Interviewer: What is the target, and where does the binder sit on it?

Designer: It is a DUF2790 domain-containing protein from Oceanospirillaceae. The binder, a nanobody, is modelled against a helix and the loop and strand residues near it. Every structure and binding effect discussed here is computed rather than measured.

Interviewer: The target sequence is: MSRLSYVLKYLTVIGILGFYGIAASAECRDFDAIAAANAKAASYFKDGEVFHPAVVQKVHNTSGRKEIASYIKTGEKRYSIFTLVDAECKVKFRKRTRQGD

The starting nanobody is: QVQLQESGGGLVQAGGSLRLSCTTSGFPFPYYTFSWFRQAPGEEREFVGAIKPYGGKTDYADSVEGRFTISRDNAKNTFYLQMNSLKTEDTAVYYCARFNPLSPDIRDPESYDVWGQGTQVTVSS

This is the structural model for those sequences.
């Protein structure tokens, strides 16, 4: 019998009663989401480095998912990497564009 | 609660070695860049080195390059500073810090949003 199980259920009930499950309790905060997006984006390249601060482009109202642009260079090549970060800070790839030189 | 805590400081003889640890909690450790800074009495806080979240990529101040090594263990939410060939001028309080991912300059202490309390390293001749 786990007392943690009761505490988790209790917190969920409070969220339902007061705030209709508002994503505030299940949100990946902007700093964590940006860190996660940059780390994933850089990992697509052997020598990928962030060269410009990431941008949170959109926050989805219902899911709380965040569309993030990360800016990664590898050697002379520069890329924009667009990802979707969910409430658990999990990152999904959306698209990549290469910046011209 | 976001926390960073240094350990492993102490007194060591010049030419010796020492390993510092920074244990962290309250945030997704694998995604962040971390750095070591140091501060000698009457001086400003000085960048020592940084470790990025991917590939173990590191950056060091010129004064410590070749002598100090930063590593991380994502399973333990901990990163380390291995200090070899220590000199008396390495005497300082050493701080670990978490990089603000919106900041542009990995070497600027103002770019760091969470700090440890510091651990004293004293190198005697």
């Amino acid at each position: 019998m786990s007392r943690l199980s009761y505490v988790l259920k209790y917190l969920t009930v409070i969220g339902i009663l007061g705030f209709y499950g508002i994503a505030a309790s299940a949100e990946c905060r902007d700093f964590d989401a940006i860190a996660a997006a940059n780390a994933k984006a850089a990992s697509y390249f052997k020598d990928g480095e962030v060269f410009h601060p990431a941008v949170v482009q959109k926050v989805h109202n219902t899911s709380g998912r965040k569309e993030i642009a990360s800016y990664i260079k590898t050697g002379e090549k520069r890329y924009s990497i667009f990802t979707l970060v969910d409430a658990e800070c999990k990152v999904k790839f959306r698209k990549r564009t290469r910046q011209g030189d | 609660q976001v926390q960073l805590q240094e350990s492993g400081g102490g007194l060591v003889q010049a030419g010796g070695s020492l390993r510092l640890s920074c244990t962290t909690s309250g945030f997704p450790f694998p995604y962040y860049t971390f750095s070591w800074f140091r501060q000698a009495p009457g001086e400003e806080r000085e960048f020592v080195g940084a470790i990025k979240p991917y590939g173990g990529k590191t950056d060091y101040a010129d004064s410590v390059e070749g002598r100090f090594t930063i590593s991380r263990d994502n399973a333990k939410n901990t990163f380390y500073l291995q200090m070899n060939s220590l000199k008396t001028e390495d005497t300082a309080v050493y701080y670990c810090a978490r990089f603000n991912p919106l900041s542009p300059d990995i070497r600027d202490p103002e770019s760091y949003d969470v700090w440890g309390q510091g651990t004293q390293v004293t190198v005697s001749s």

How do they meet?

Designer: Numbering runs sequentially along each chain, not by an antibody scheme. The nanobody's binding loops, CDR1, CDR2 and CDR3, cover the target helix from Phe31 to Ala39. Each step mutates the template, meaning the best nanobody so far.

Interviewer: What does Y54L do?

Designer: Tyr54, in CDR2, only grazes target Ala39. With leucine, predicted binding is improved, and this becomes the template. Leu54 rests against Ala39, perhaps because a smaller side chain fits the helix better. Elsewhere, binder Tyr31 reaches target Cys89, binder Arg98 meets target Phe31, and binder Lys57 forms a salt bridge with target Asp47. Binder Tyr32 loses its hydrogen bonds to the target backbone, and binder Leu102 leaves Phe31.

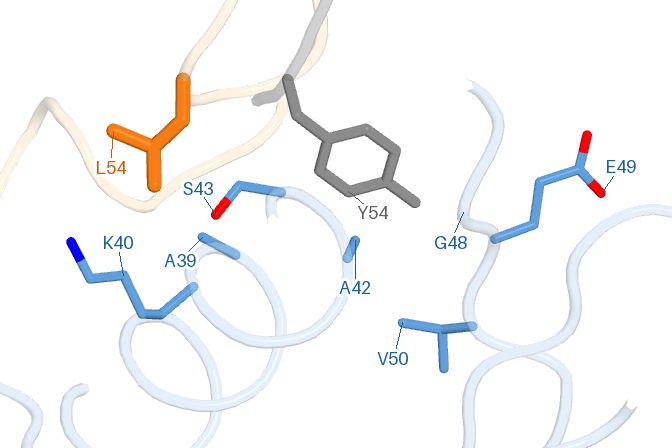
Y54L near target Ala39, Lys40 and Ser43, with the old side chain gray, the new one orange and target residues blue. Each close-up shows one of several predicted models, with close polar atoms joined by dashes; the discussion ignores those that don't recur across predictions.

Interviewer: What about Y31F+Y32F, in CDR1?

Designer: Tyr31 lies against target Ala35, Ala36, Ala39 and Cys89, hydrogen-bonding to the Cys89 backbone. Tyr32 touches target Phe31 and Ala35 and hydrogen-bonds to Asp32. The predicted loss is large, so the template stays. No reliable pose emerges to show new contacts. Removing both hydroxyls rules out those hydrogen bonds, a plausible cause, but neither mutation is isolated.

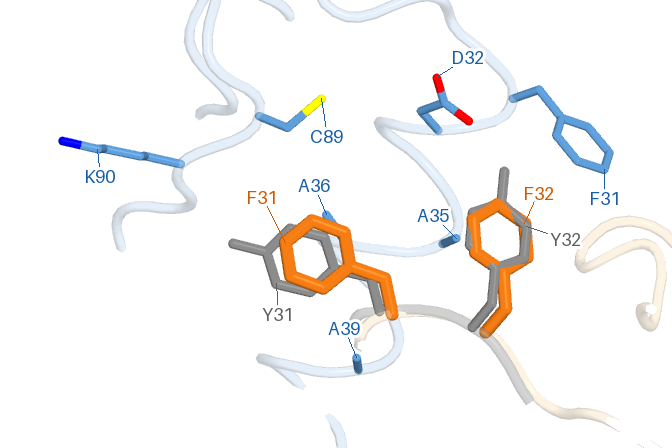
Y31F+Y32F near target Phe31, Asp32, Ala35 and Cys89.

Interviewer: And Y31H alone?

Designer: This replaces the tyrosine spanning the target's helix alanines and Cys89. Computed binding goes down. His31 keeps target Ala35 and Ala36 but loses Ala39 and Cys89, while binder Leu54 gains target Ser43. Histidine, shorter and more polar, probably bridges helix and strand less well.

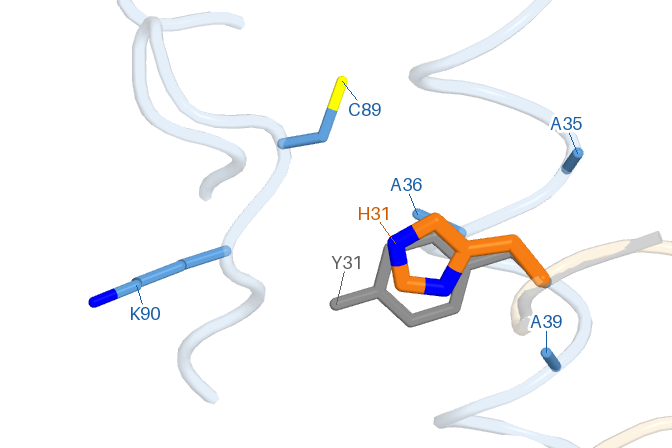
Y31H beside target Ala35, Ala36, Ala39 and Cys89.

Interviewer: How does P30E+G55S fare?

Designer: Neither Pro30 in CDR1 nor Gly55 in CDR2 has a lasting target contact. The modelled interface improves, and both mutations are carried forward. Glu30 just brushes target Lys90, Ser55 finds no regular partner, and binder Leu54 gains target Ser43. Charge attraction or a changed loop shape might help, but these contacts do not settle which mutation matters.

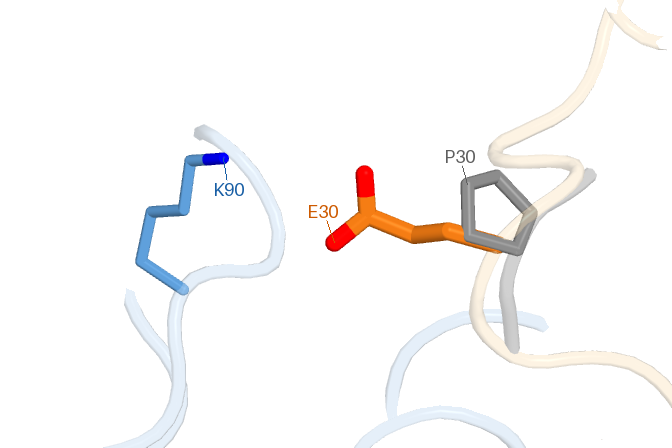
P30E beside target Lys90.

Interviewer: What happens with L102Y+P104V, in CDR3?

Designer: Leu102 touches the target's Ile34 and Pro53, while Pro104 has no consistent contact. The pair brings a predicted gain and joins the template. Tyr102 lies against target Phe31 and Ile34, and Val104 against target Phe51 and His52. Covering more nonpolar surface is a likely reason, though the credit belongs to the pair.

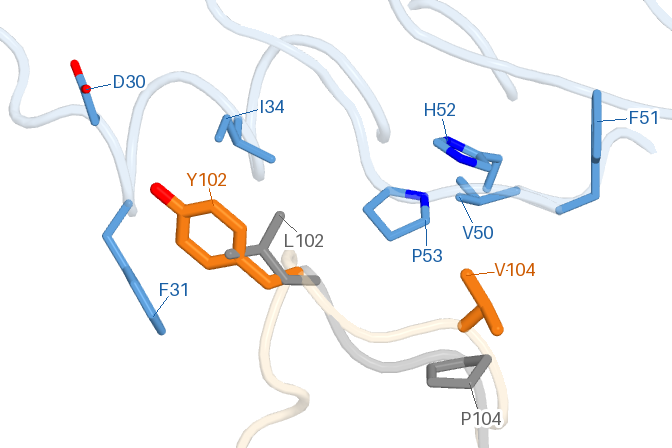
L102Y+P104V near target Phe31, Ile34, Phe51 and His52.

Interviewer: And S103E, between them?

Designer: Ser103 does not steadily engage the target. Predicted binding is essentially unchanged, so serine stays. Glutamate finds no partner either, which may be why its charge matters little.

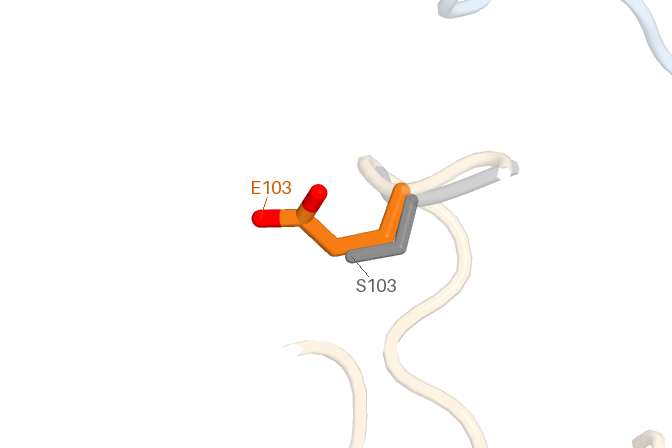
S103E, with no target residue near enough to draw.

Interviewer: What does V104Y do?

Designer: Val104 sits against target Phe51 and His52. The modelled interface deteriorates, and valine is kept. Tyr104 touches both residues and adds target Val50 and Pro53, so the contacts alone do not explain the result. The bulky ring may be awkward to accommodate.

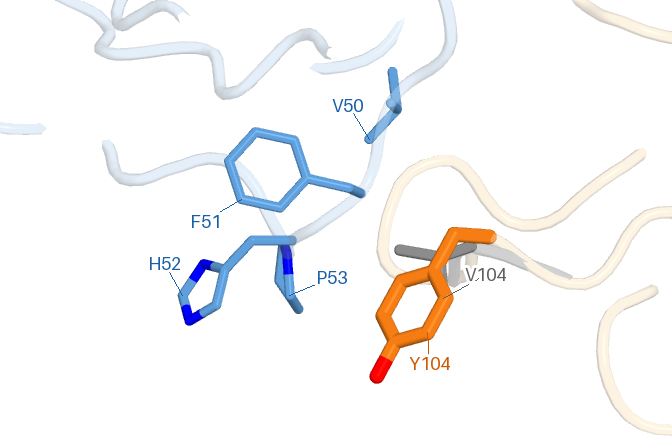
V104Y beside target Val50, Phe51, His52 and Pro53.

Interviewer: How about Y31L?

Designer: Tyr31 covers the target's helix alanines and hydrogen-bonds to its Cys89 backbone. Computed binding holds about level, and the template stays. Leu31 touches target Asp32, Ala36 and Cys89 without that bond, suggesting that nonpolar contact with Cys89 can serve instead.

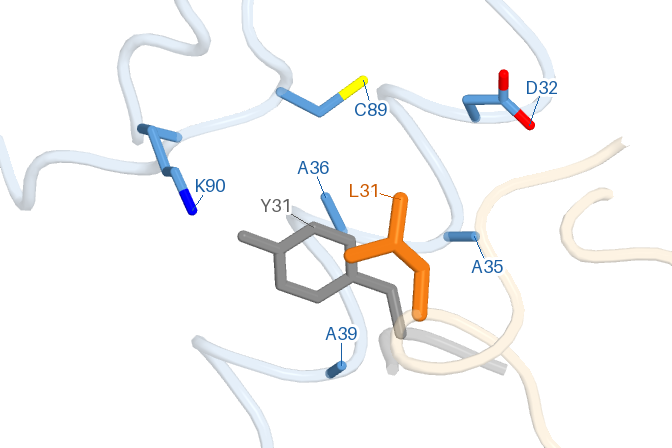
Y31L near target Asp32, Ala36 and Cys89.

Interviewer: What comes of K52V+Y102K?

Designer: Lys52, in CDR2, hydrogen-bonds to the backbone of target Gly48, and Tyr102 rests on target Phe31 and Ile34. Predicted binding is reduced, so neither mutation is kept. Val52 has no stable contact, while Lys102 still reaches both of the tyrosine's partners. The lost hydrogen bond may be responsible, but this step cannot separate the two changes.

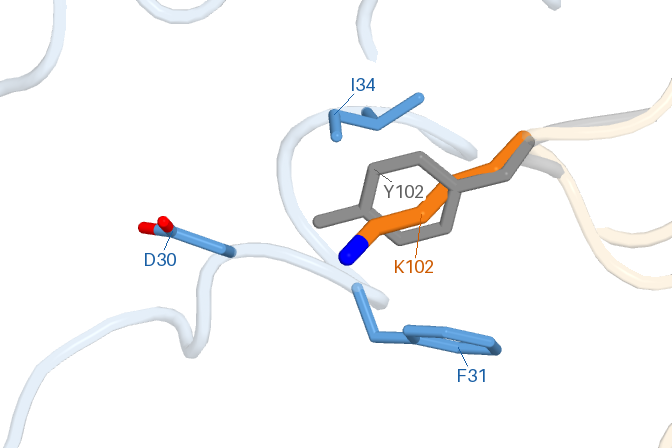
Y102K near target Asp30, Phe31 and Ile34.

Interviewer: And Y31W?

Designer: Again the old tyrosine links the target's alanines to its Cys89. The modelled interface is about as good as before, and tyrosine stays. Trp31 touches target Ala35 and Ala36 and also hydrogen-bonds to the Cys89 backbone, so it apparently provides a similar bridge.

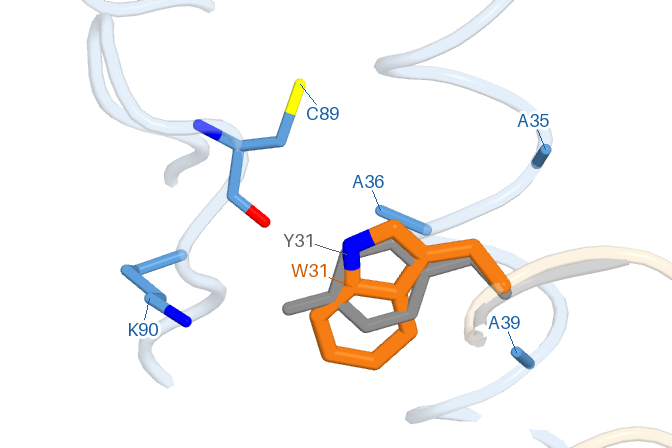
Y31W beside target Ala35, Ala36 and Cys89.

Interviewer: What about T33D+E110S?

Designer: Thr33 in CDR1 and Glu110 in CDR3 both lack persistent target contacts. There is no clear predicted gain or loss, and the template stands. Asp33 and Ser110 are equally unengaged, which probably explains the indifference.

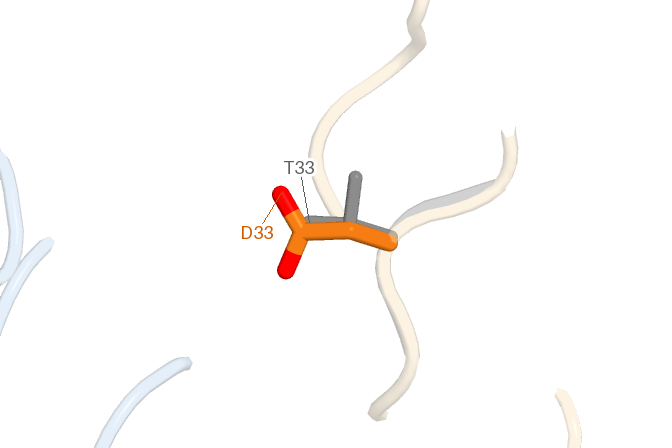
T33D, with no target residue close enough to show.

Interviewer: How does L54I+Y102R turn out?

Designer: Leu54 now lies along target Ala39, Lys40 and Ser43, and Tyr102 against target Phe31 and Ile34. Computed binding hardly moves, so the pair is set aside. Ile54 keeps the leucine's contacts, as suits a similar side chain. Arg102 retains only Ile34, hinting that an aromatic ring is optional there.

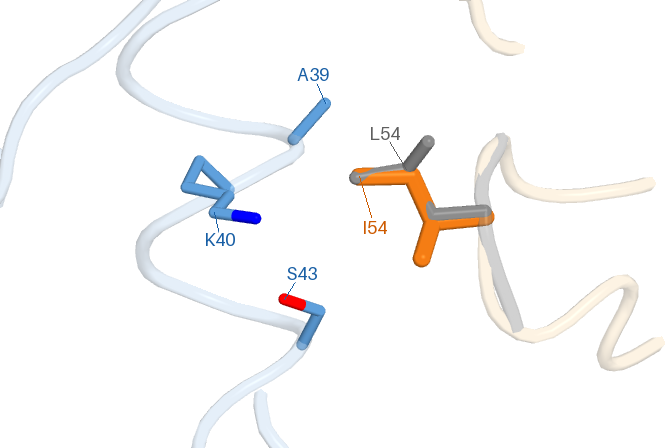
L54I beside target Ala39, Lys40 and Ser43.

Interviewer: What does P101Y do?

Designer: Pro101, in CDR3, nestles against target Phe31, Ile34 and Ala35, and its backbone hydrogen-bonds to target Asn38. Computed binding goes down sharply, and proline stays. Tyr101 keeps only Ile34, while binder Tyr32, Arg98 and Asn100 all lose target Phe31. The large ring probably cannot fit the proline's space and disturbs its neighbours.

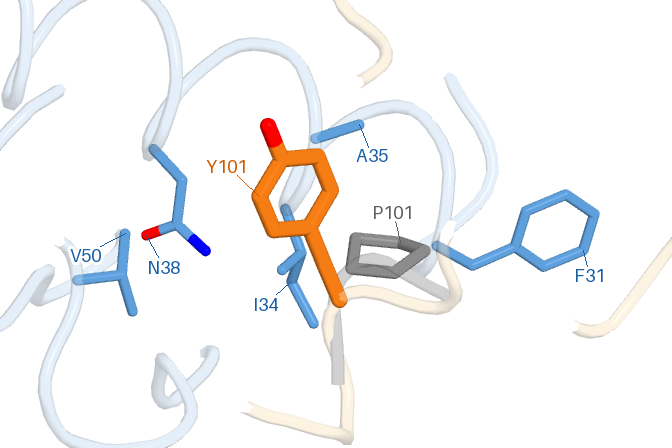
P101Y near target Phe31, Ile34, Ala35 and Asn38.

Interviewer: And Y31I+R98F?

Designer: Tyr31 spans the target's alanines and Cys89, while Arg98, in CDR3, touches target Phe31. The result is a predicted loss, leaving the template as it is. Ile31 meets target Asp32, Ala35 and Ala36 but misses Cys89. Phe98 still touches target Phe31, though binder Asp113 no longer does. Losing Cys89 would echo the histidine result, but either mutation could contribute.

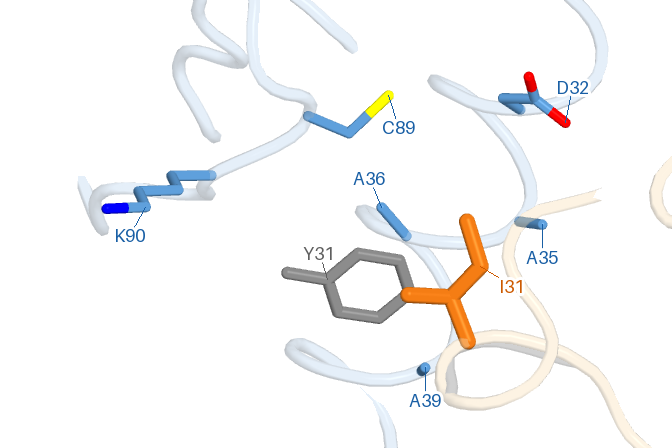
Y31I near target Asp32, Ala35, Ala36 and Cys89.

Interviewer: What happens with Y31R+P101G?

Designer: Tyr31 bridges the target's helix and Cys89, and Pro101 fits against target Phe31, Ile34 and Ala35. The modelled interface deteriorates greatly, and neither mutation is kept. Arg31 touches only target Ala36, and Gly101 retains only the backbone bond to target Asn38. Binder Tyr32 shifts its packing from target Phe31 to Asp32, and binder Leu54 loses target Lys40 and Ser43. Lost nonpolar contact at both mutated sites is the likely cause, in unknown shares.

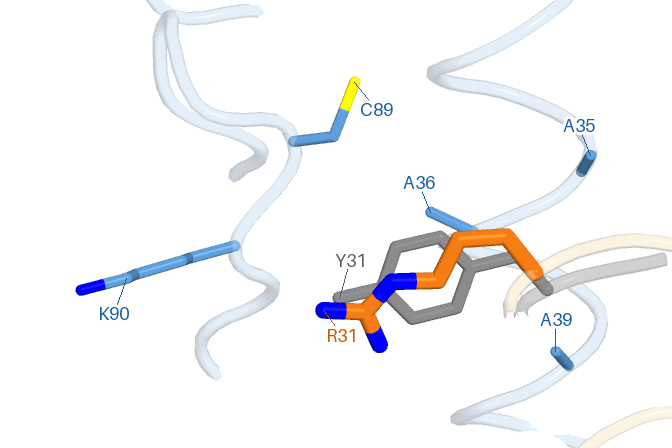
Y31R beside target Ala35, Ala36, Ala39 and Cys89.

Interviewer: How about Y102M?

Designer: Tyr102 contacts target Phe31 and Ile34. Predicted binding is about unchanged, so tyrosine remains. Met102 touches just Ile34, suggesting that this position need not reach Phe31.

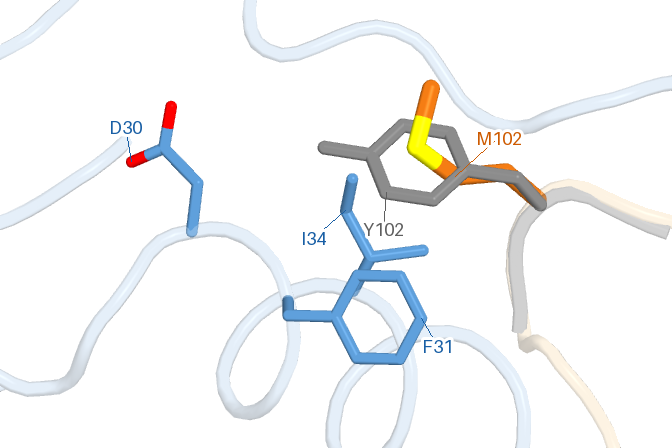
Y102M near target Asp30, Phe31 and Ile34.

Interviewer: Which design is best overall?

Designer: The template carrying P30E+Y54L+G55S+L102Y+P104V. Its predicted binding is greatly improved over the start, and its interface is modelled with confidence.

Its sequence is: QVQLQESGGGLVQAGGSLRLSCTTSGFPFEYYTFSWFRQAPGEEREFVGAIKPLSGKTDYADSVEGRFTISRDNAKNTFYLQMNSLKTEDTAVYYCARFNPYSVDIRDPESYDVWGQGTQVTVSS

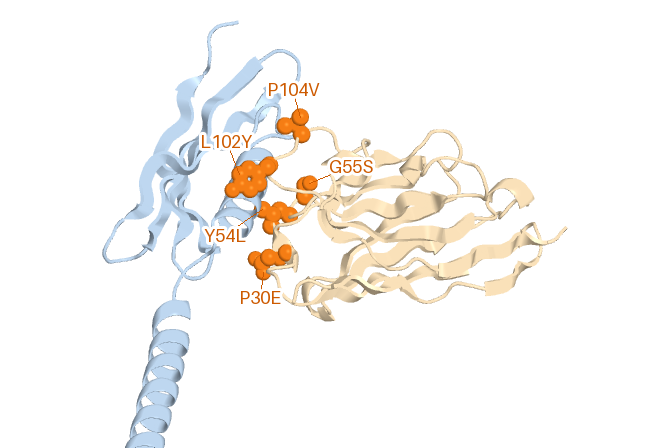
The final complex, with the target pale blue, the binder pale orange and side chains that differ from the start as orange spheres.

Interviewer: So what does this target want from a binder?

Designer: The predictions favor snug, largely nonpolar coverage of its helix. Binder Pro101 sits at the centre, surrounding target Phe31 together with binder Tyr32, Arg98, Asn100, Tyr102 and Asp113. Binder position 31 does best when it reaches from the helix to target Cys89, as tyrosine, tryptophan and leucine do. Leucine or isoleucine suits binder position 54, and valine suits 104. Position 102 is more permissive, accepting methionine and, alongside Ile54, arginine.

The favored design also has polar links from binder Tyr32, Lys52 and Lys57 to target Asp32, Gly48 and Asp47 respectively, though none is tested alone. The predictions argue against tyrosine at binder positions 101 or 104, histidine at 31, and removing the hydroxyls at 31 and 32 together. They also disfavor the pairs that remove Lys52 or Pro101, or give up contact with target Cys89.